The target was a Smr/MutS family protein from Ruminococcus.

Target sequence: MSSGIIEIDLKGMRTEEAKEAIDQQLSRMSGSDYRLRVFHGLDKGINIRDMIYDEYTYGQHPRIIRVEHGWNGGITELVLKDY

Starting binder sequence: LKELAKKLKRKMLGFIFFLENELKMKVKKYGGNPKLKPLFKQLLEVIKDLKEYAKNFDPDKATEESNKEIQEKLKSGRAKGFAITDKMMAIIQQ

In silico complex, binder last:
Amino acid sequence: MSSGIIEIDLKGMRTEEAKEAIDQQLSRMSGSDYRLRVFHGLDKGINIRDMIYDEYTYGQHPRIIRVEHGWNGGITELVLKDY
Amino acid sequence: LKELAKKLKRKMLGFIFFLENELKMKVKKYGGNPKLKPLFKQLLEVIKDLKEYAKNFDPDKATEESNKEIQEKLKSGRAKGFAITDKMMAIIQQ
């Protein structure tokens, strides 16, 4: 049984491709999945990090209640549910 | 002009929301760590600065100059905020 945390590696992607990948992953996530962990990196991944904060915070996506800093700056967490 | 201003304010409010949640959660979990206390204070000051700016920014009165200003404010605020949160995580991982 999955942990309810889904991980996705977007390192090296263009920002537009990364947004599409996140949206596709979100569409596949079930009601028991509560967190999407995004690995984007710090080098070119800063553009992806900025895009995530632009597109998924402040109620802009119906399934995302907030965005959190990952355990380092190359990881960002999209929270779907709080337990 | 006005549509860009509305989008930029929304982006700034979203980033403020993120910083507030990060501060709240880290203080709850690590509030007793003296190495983190100065960073909590610094993050709170960034939040206060951005909130005051956003409160006084009216997208309906946008000009080219005010749009450039909020764009630069958002860029600098993100740089300051992430510098602090990255440092906090580095200390936590020690």
């Amino acid at each position: 049984m999955s942990s309810g945390i889904i991980e996705i590696d977007l390192k090296g992607m263009r920002t537009e491709e990364a947004k599409e990948a996140i949206d596709q992953q979100l569409s596949r996530m079930s009601g028991s999945d509560y967190r999407l962990r995004v690995f984007h990196g710090l080098d070119k991944g800063i553009n992806i990090r900025d895009m995530i904060y632009d597109e998924y915070t402040y109620g802009q996506h119906p399934r995302i209640i907030r965005v959190e800093h990952g355990w380092n700056g190359g990881i960002t967490e999209l929270v779907l549910k709080d337990y | 002009l006005k549509e860009l201003a509305k989008k930029l304010k929304r982006k700034m409010l979203g980033f403020i929301f993120f910083l507030e949640n990060e501060l709240k959660m880290k203080v709850k979990k690590y509030g007793g760590n003296p190495k983190l206390k100065p960073l909590f204070k610094q993050l709170l000051e960034v939040i206060k600065d951005l909130k005051e700016y956003a409160k006084n920014f009216d997208p309906d009165k946008a000009t080219e100059e005010s749009n450039k200003e909020i764009q630069e404010k958002l860029k600098s605020g993100r740089a300051k905020g992430f510098a602090i949160t990255d440092k906090m995580m580095a200390i936590i991982q020690q």

All structures and outcomes described here were computed, and none was measured in an experiment.

## Candidate 1: binder positions 22 and 82

Alanine in place of Glu22, together with glycine in place of Phe82, gave much weaker predicted binding than the starting design. In helix 1 of the binder, Glu22 had lain against target His69 and hydrogen-bonded to its backbone. In helix 3, Phe82 had rested on target Arg49 and Tyr53. The candidate could not be placed reliably on the target. Both mutations removed interface side chains, and glycine also tends to destabilize helices, so either could have been responsible.

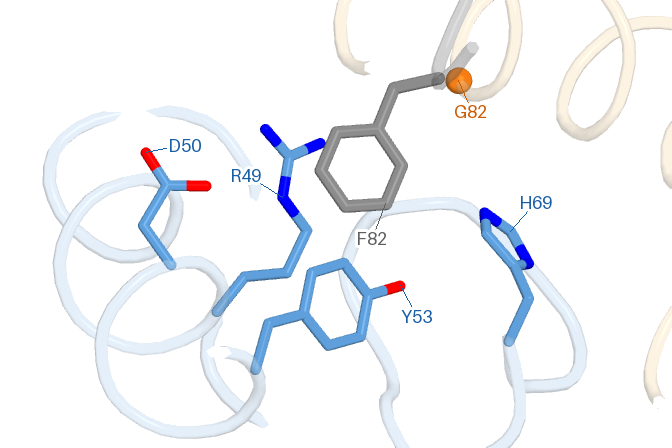
Glycine in place of Phe82 near target Arg49, Asp50, Tyr53 and His69, with the old side chain in gray, the new residue in orange and the target in blue. These views use one predicted model apiece and draw its polar contacts as dashes; a bond that most other predictions lack is treated as absent in the text.

## Candidate 2: binder positions 69 and 85

Lysine in place of Glu69, with leucine in place of Thr85, left predicted affinity about where it was. Binder position 69, in helix 3, had no consistent target contact with either charge. Leu85 gave up the threonine's hydrogen bond to target His69 but still lay against that residue, which binder Phe82 now touched too. The hydrogen bond thus appeared dispensable, and the starting design was kept.

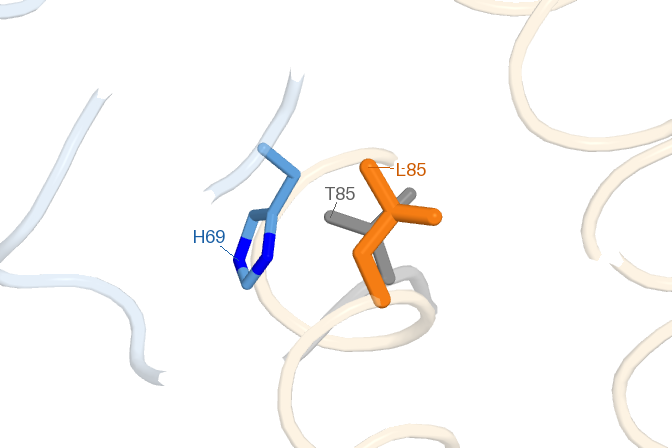
Leucine in place of Thr85, beside target His69.

## Candidate 3: binder position 30

The variant with phenylalanine in place of Tyr30 was predicted to bind about as well as the starting design and was not adopted. Neither ring made lasting contact with the target from this helix 1 position, so the lost hydroxyl probably had no role at the interface.

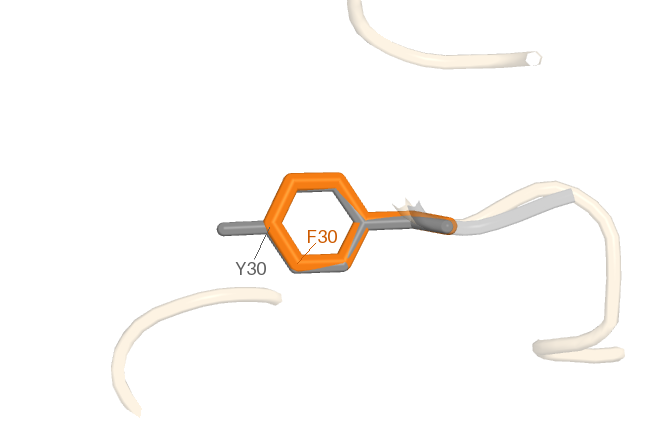
Phenylalanine in place of Tyr30, with no target residue near enough to be drawn.

## Candidate 4: binder positions 78 and 85

With asparagine in place of Arg78 and serine in place of Thr85, the likely result was far poorer binding. Arg78, in helix 3, had leaned on target Asp50 and formed a salt bridge with target Asp54, while Thr85 had hydrogen-bonded to target His69. No dependable complex emerged. Losing a long, positive side chain beside acidic residues was a plausible cause, but the serine's share could not be separated, and both mutations were dropped.

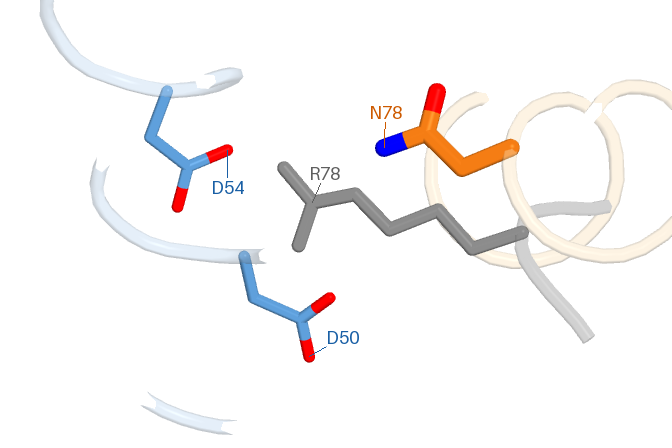
Asparagine in place of Arg78, near target Asp50 and Asp54.

## Candidate 5: binder position 22

Lysine in place of Glu22 sharply weakened predicted affinity and was discarded. The glutamate had hydrogen-bonded to the backbone of target His69, whereas the variant's position on the target was uncertain. A carboxylate can accept a hydrogen bond from a backbone amide and a lysine amino group cannot, which may explain the loss.

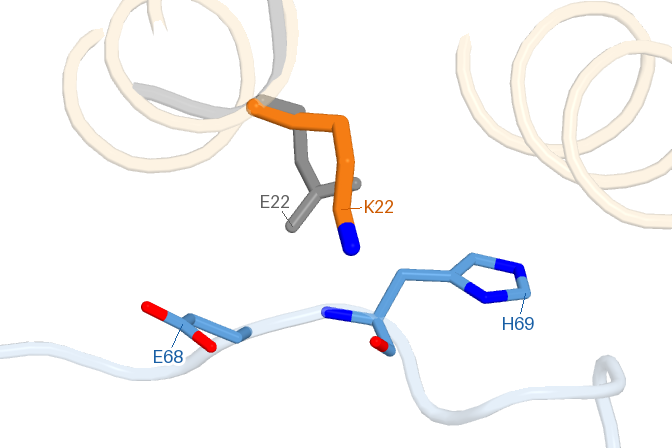
Lysine in place of Glu22 near target Glu68 and His69, with the variant laid onto the earlier design's pose.

## Candidate 6: binder position 89

The variant with phenylalanine in place of Met89 was a weaker predicted binder than the starting design, which was retained. The methionine, in helix 3, had fitted against target His69 and Trp71. With phenylalanine, the binding geometry was left in doubt. A rigid ring may have suited the space beside those target side chains less well than a flexible chain.

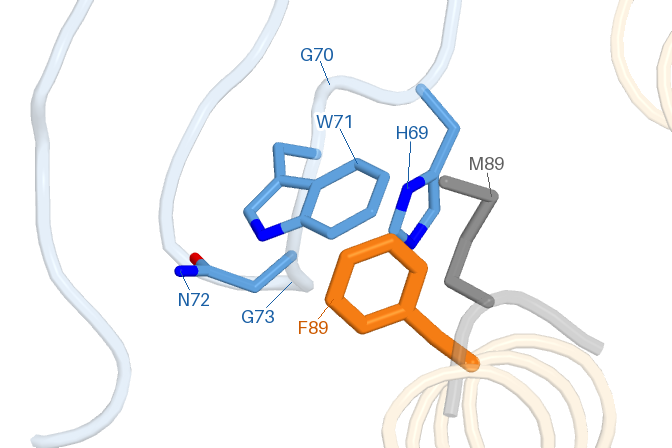
Phenylalanine in place of Met89, near target His69, Gly70 and Trp71.

## Candidate 7: binder positions 82 and 85

For aspartate in place of Phe82, combined with leucine in place of Thr85, the prediction was much stronger binding. Like the phenylalanine, Asp82 lay against target Arg49 and Tyr53, but it added a salt bridge to the arginine and a hydrogen bond to the tyrosine. It also brought a negative charge close to target Asp50. Leu85 touched target His69 without the former hydrogen bond. Elsewhere, binder Glu22 gained contact with target Glu68, and binder Arg78 with target Tyr53.

The polar partners of Asp82 offered a reasonable explanation, especially as Leu85 had appeared in the neutral candidate 2, but neither mutation was tested alone. Both were carried forward in what became the best design so far.

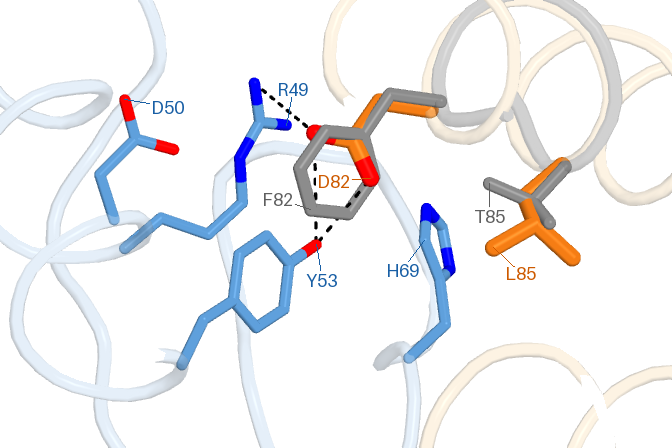
Aspartate in place of Phe82 and leucine in place of Thr85, with target Arg49, Asp50, Tyr53 and His69.

## Candidate 8: binder position 82

Asparagine in place of Asp82 improved predicted affinity further. The amide kept the hydrogen bond to target Tyr53, though not the packing against it, and still touched target Arg49. The salt bridge to Arg49 disappeared, as did the close approach of like charges at target Asp50. Relief of that repulsion apparently outweighed the lost ion pair, suggesting that this patch of mixed charge suited a neutral polar group. This candidate, with Asn82 and Leu85, became the best design so far.

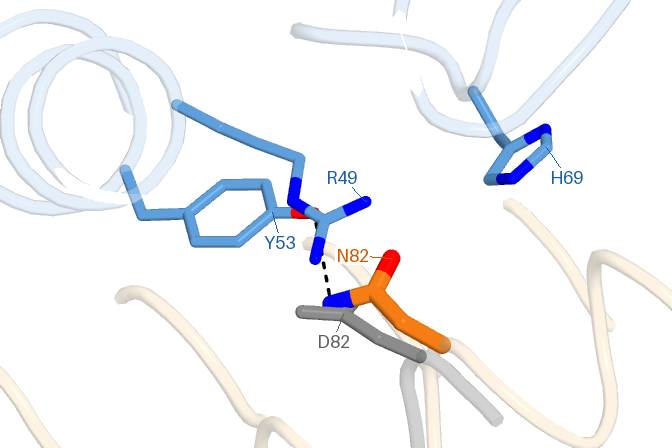
Asparagine in place of Asp82, with target Arg49, Tyr53 and His69.

## Candidate 9: binder positions 18 and 22

The variant with lysine in place of Phe18 and glutamine in place of Glu22 was predicted to bind far more weakly than the best design so far. Phe18, in helix 1, had covered target Tyr53, Val67, Glu68 and His69. Glu22 had touched the latter pair and hydrogen-bonded to the His69 backbone. The variant had no trustworthy binding mode and was set aside. Putting a charge where an aromatic ring had packed so broadly was probably costly, although neutralizing Glu22 could also have contributed.

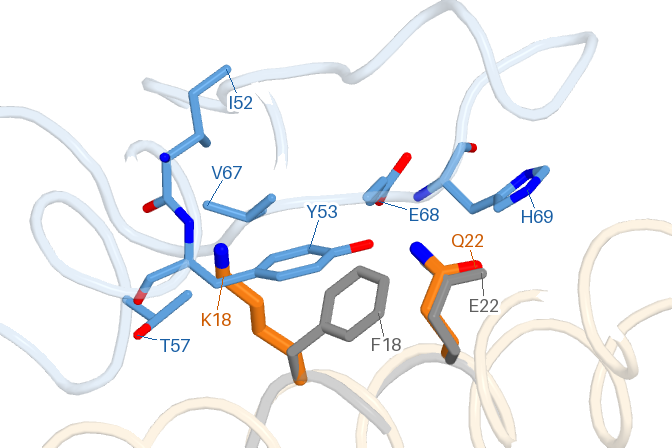
Lysine in place of Phe18 and glutamine in place of Glu22, laid onto the earlier design's pose near target Tyr53, Val67, Glu68 and His69.

## Candidate 10: binder position 10

Methionine in place of Arg10 likely made no difference to binding and was not kept. The arginine, in helix 1, had only grazed target Gln60, while the methionine settled against target Tyr58. Methionine is a reasonable partner for an aromatic ring, but this loop contact seemed too peripheral to matter.

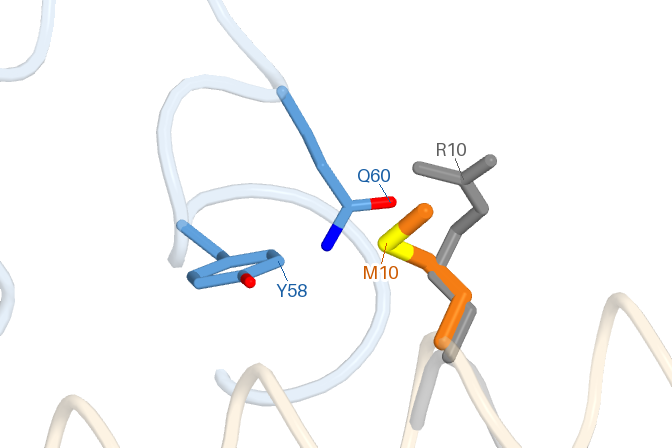
Methionine in place of Arg10, near target Tyr58 and Gln60.

## Candidate 11: binder position 17

Lysine in place of Phe17 left predicted affinity essentially unchanged. The phenylalanine, in helix 1, had rested on target Tyr58, whereas the lysine found no regular partner. Binder Met25 also lost contact with target Arg66. As in candidate 10, packing on Tyr58 appeared to count for little. The best design so far kept Phe17.

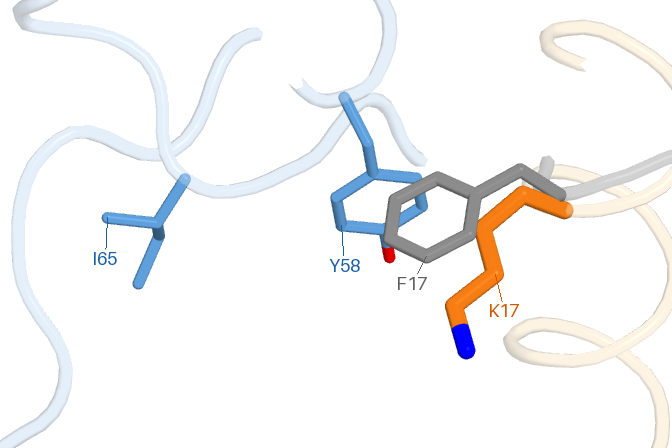
Lysine in place of Phe17, near target Tyr58 and Ile65.

## Candidate 12: binder position 22

The variant with alanine in place of Glu22 was a weaker predicted binder than the best design so far and was rejected. Alanine maintained neither the contacts with target Glu68 and His69 nor the hydrogen bond to the His69 backbone. Taken with the lysine result, this suggested that the site needed both the glutamate's reach and its ability to accept a hydrogen bond.

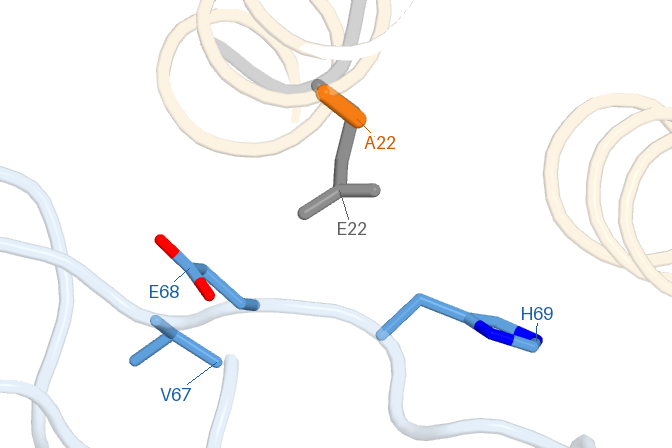
Alanine in place of Glu22, with target Val67, Glu68 and His69.

## Candidate 13: binder position 78

With valine in place of Arg78, binding was expected to be much worse. Valine still touched target Tyr53, but the contact with target Asp50 and the salt bridge with target Asp54 were gone. This single mutation supported the reading of candidate 4: the acidic face of the target helix appeared to need a long, positive side chain here. Arg78 stayed.

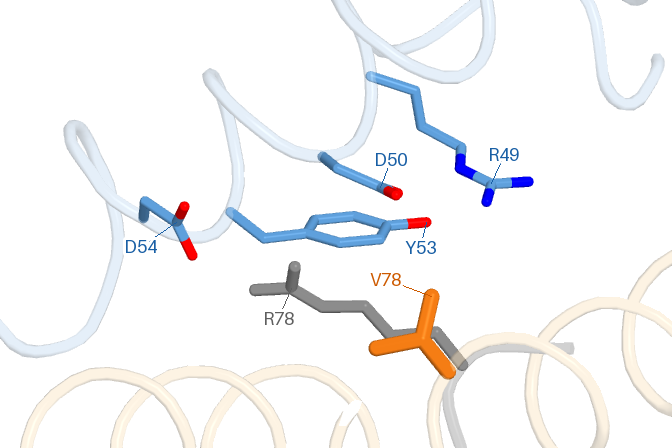
Valine in place of Arg78, with target Arg49, Asp50, Tyr53 and Asp54.

## Candidate 14: binder positions 11 and 93

Asparagine in place of Lys11, with glutamate in place of Gln93, lowered predicted affinity. In helix 1, Asn11 still touched target Asp54 but offered a hydrogen bond where lysine had made a salt bridge. In helix 3, Gln93 had lain against target Trp71 and hydrogen-bonded to its backbone, whereas Glu93 merely brushed it, perhaps because a carboxylate cannot donate a hydrogen bond. Binder Met25 also lost contact with target Arg66. Either mutation could have caused the decline, and neither was retained.

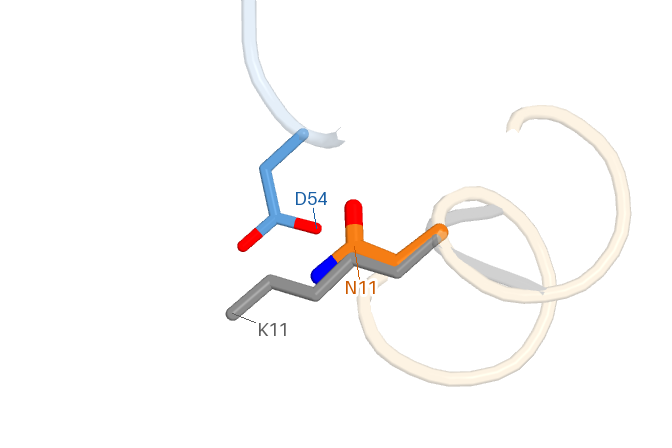
Asparagine in place of Lys11, beside target Asp54.

## Candidate 15: binder positions 10 and 11

The variant with methionine in place of Arg10 and arginine in place of Lys11 roughly matched the best design so far in predicted binding and did not replace it. Met10 again traded a glancing contact with target Gln60 for packing on target Tyr58. Arg11 preserved the salt bridge to target Asp54, suggesting that either positive side chain could serve.

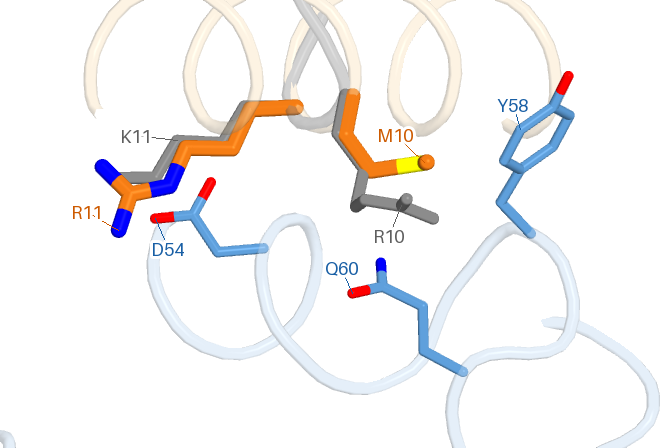
Methionine in place of Arg10 and arginine in place of Lys11, with target Asp54, Tyr58 and Gln60.

## Candidate 16: binder positions 11 and 30

For arginine in place of Lys11, paired with phenylalanine in place of Tyr30, the likely result was no change in binding. Arg11 maintained the pairing with target Asp54, and binder position 30 remained off the interface. Binder Asn21 picked up a contact with target Arg66, to no evident benefit. Neither mutation was adopted.

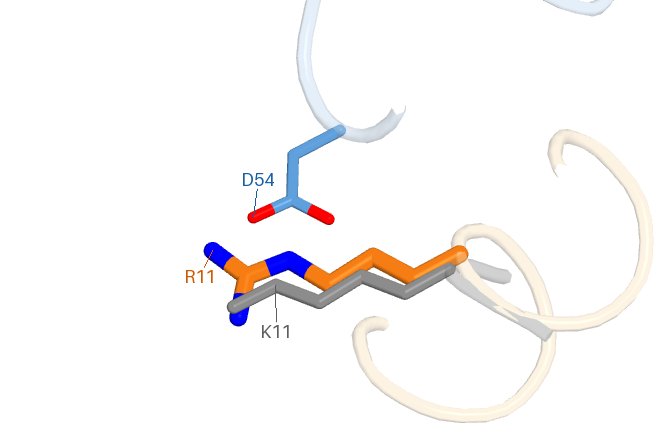
Arginine in place of Lys11, beside target Asp54.

## Candidate 17: binder position 53

Phenylalanine in place of the binder's own Tyr53 left predicted affinity much as it was, and was not kept. This helix 2 position had no persistent target contact before or after, so removing its hydroxyl presumably left the interface undisturbed.

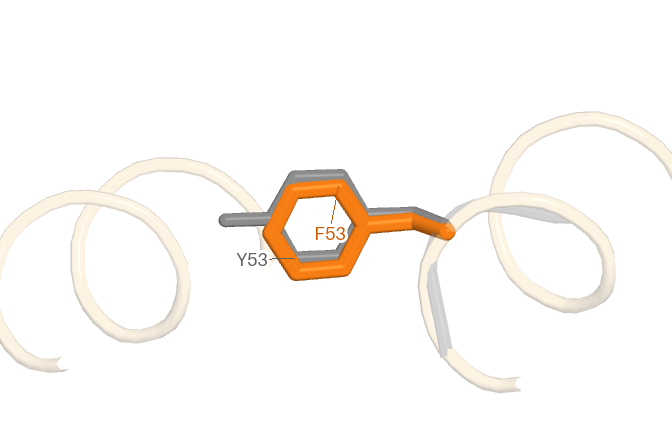
Phenylalanine in place of binder Tyr53, with no target residue close enough to be drawn.

## Candidate 18: binder positions 11 and 53

The variant with arginine in place of Lys11 and phenylalanine in place of binder Tyr53 was predicted to be equivalent to the best design so far, which stood. Arg11 reproduced the lysine's packing and salt bridge with target Asp54, while binder Phe53, like the tyrosine, did not engage the target. Both mutations thus conserved the interface chemistry.

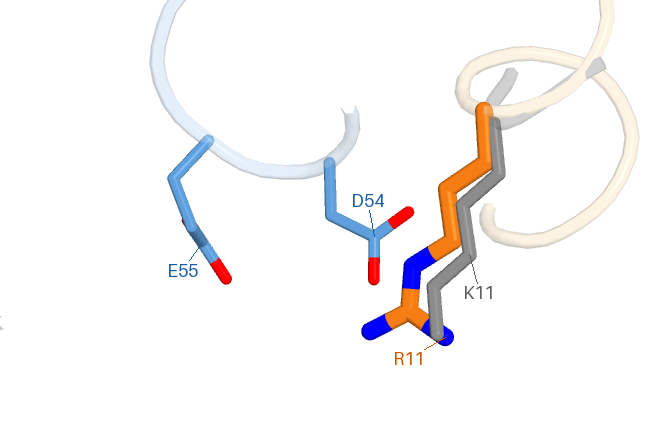
Arginine in place of Lys11, near target Asp54 and Glu55.

## The resulting design

The best design overall was candidate 8, with asparagine in place of Phe82 and leucine in place of Thr85. Its interface was modelled with confidence, and it was predicted to bind far better than the starting design.

Final binder sequence: LKELAKKLKRKMLGFIFFLENELKMKVKKYGGNPKLKPLFKQLLEVIKDLKEYAKNFDPDKATEESNKEIQEKLKSGRAKGNAILDKMMAIIQQ

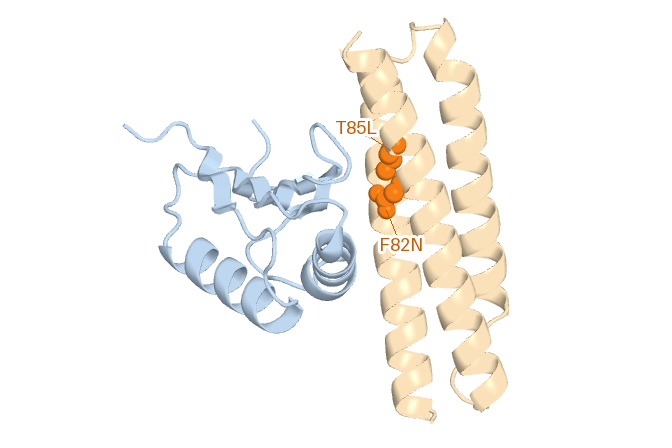
The whole final complex, with the target in pale blue, the binder in pale orange and the side chains that differ from the start as orange spheres.

## What the predictions favored

Binder helices 1 and 3 carried the interface. Against the target helix, the predictions favored arginine at binder position 78, reaching target Asp50 and Asp54, and were equally content with lysine or arginine at binder position 11, also paired with Asp54. At binder position 82 they favored a neutral amide that hydrogen-bonded to target Tyr53 without crowding target Asp50 with negative charge.

Along the target strand and loop from Val67 to Trp71, they favored glutamate at binder position 22 for the His69 backbone and flexible methionine at binder position 89 for Trp71. Leu85 was compatible with target His69. Binder Phe18 and Gln93 seemed worth keeping, though each was changed only alongside another residue.

The predictions argued against short, uncharged side chains at binder position 78, alanine or lysine at 22, and phenylalanine at 89. Adding or removing packing on target Tyr58 made little difference, as did the mutations off the interface at binder positions 30, 53 and 69.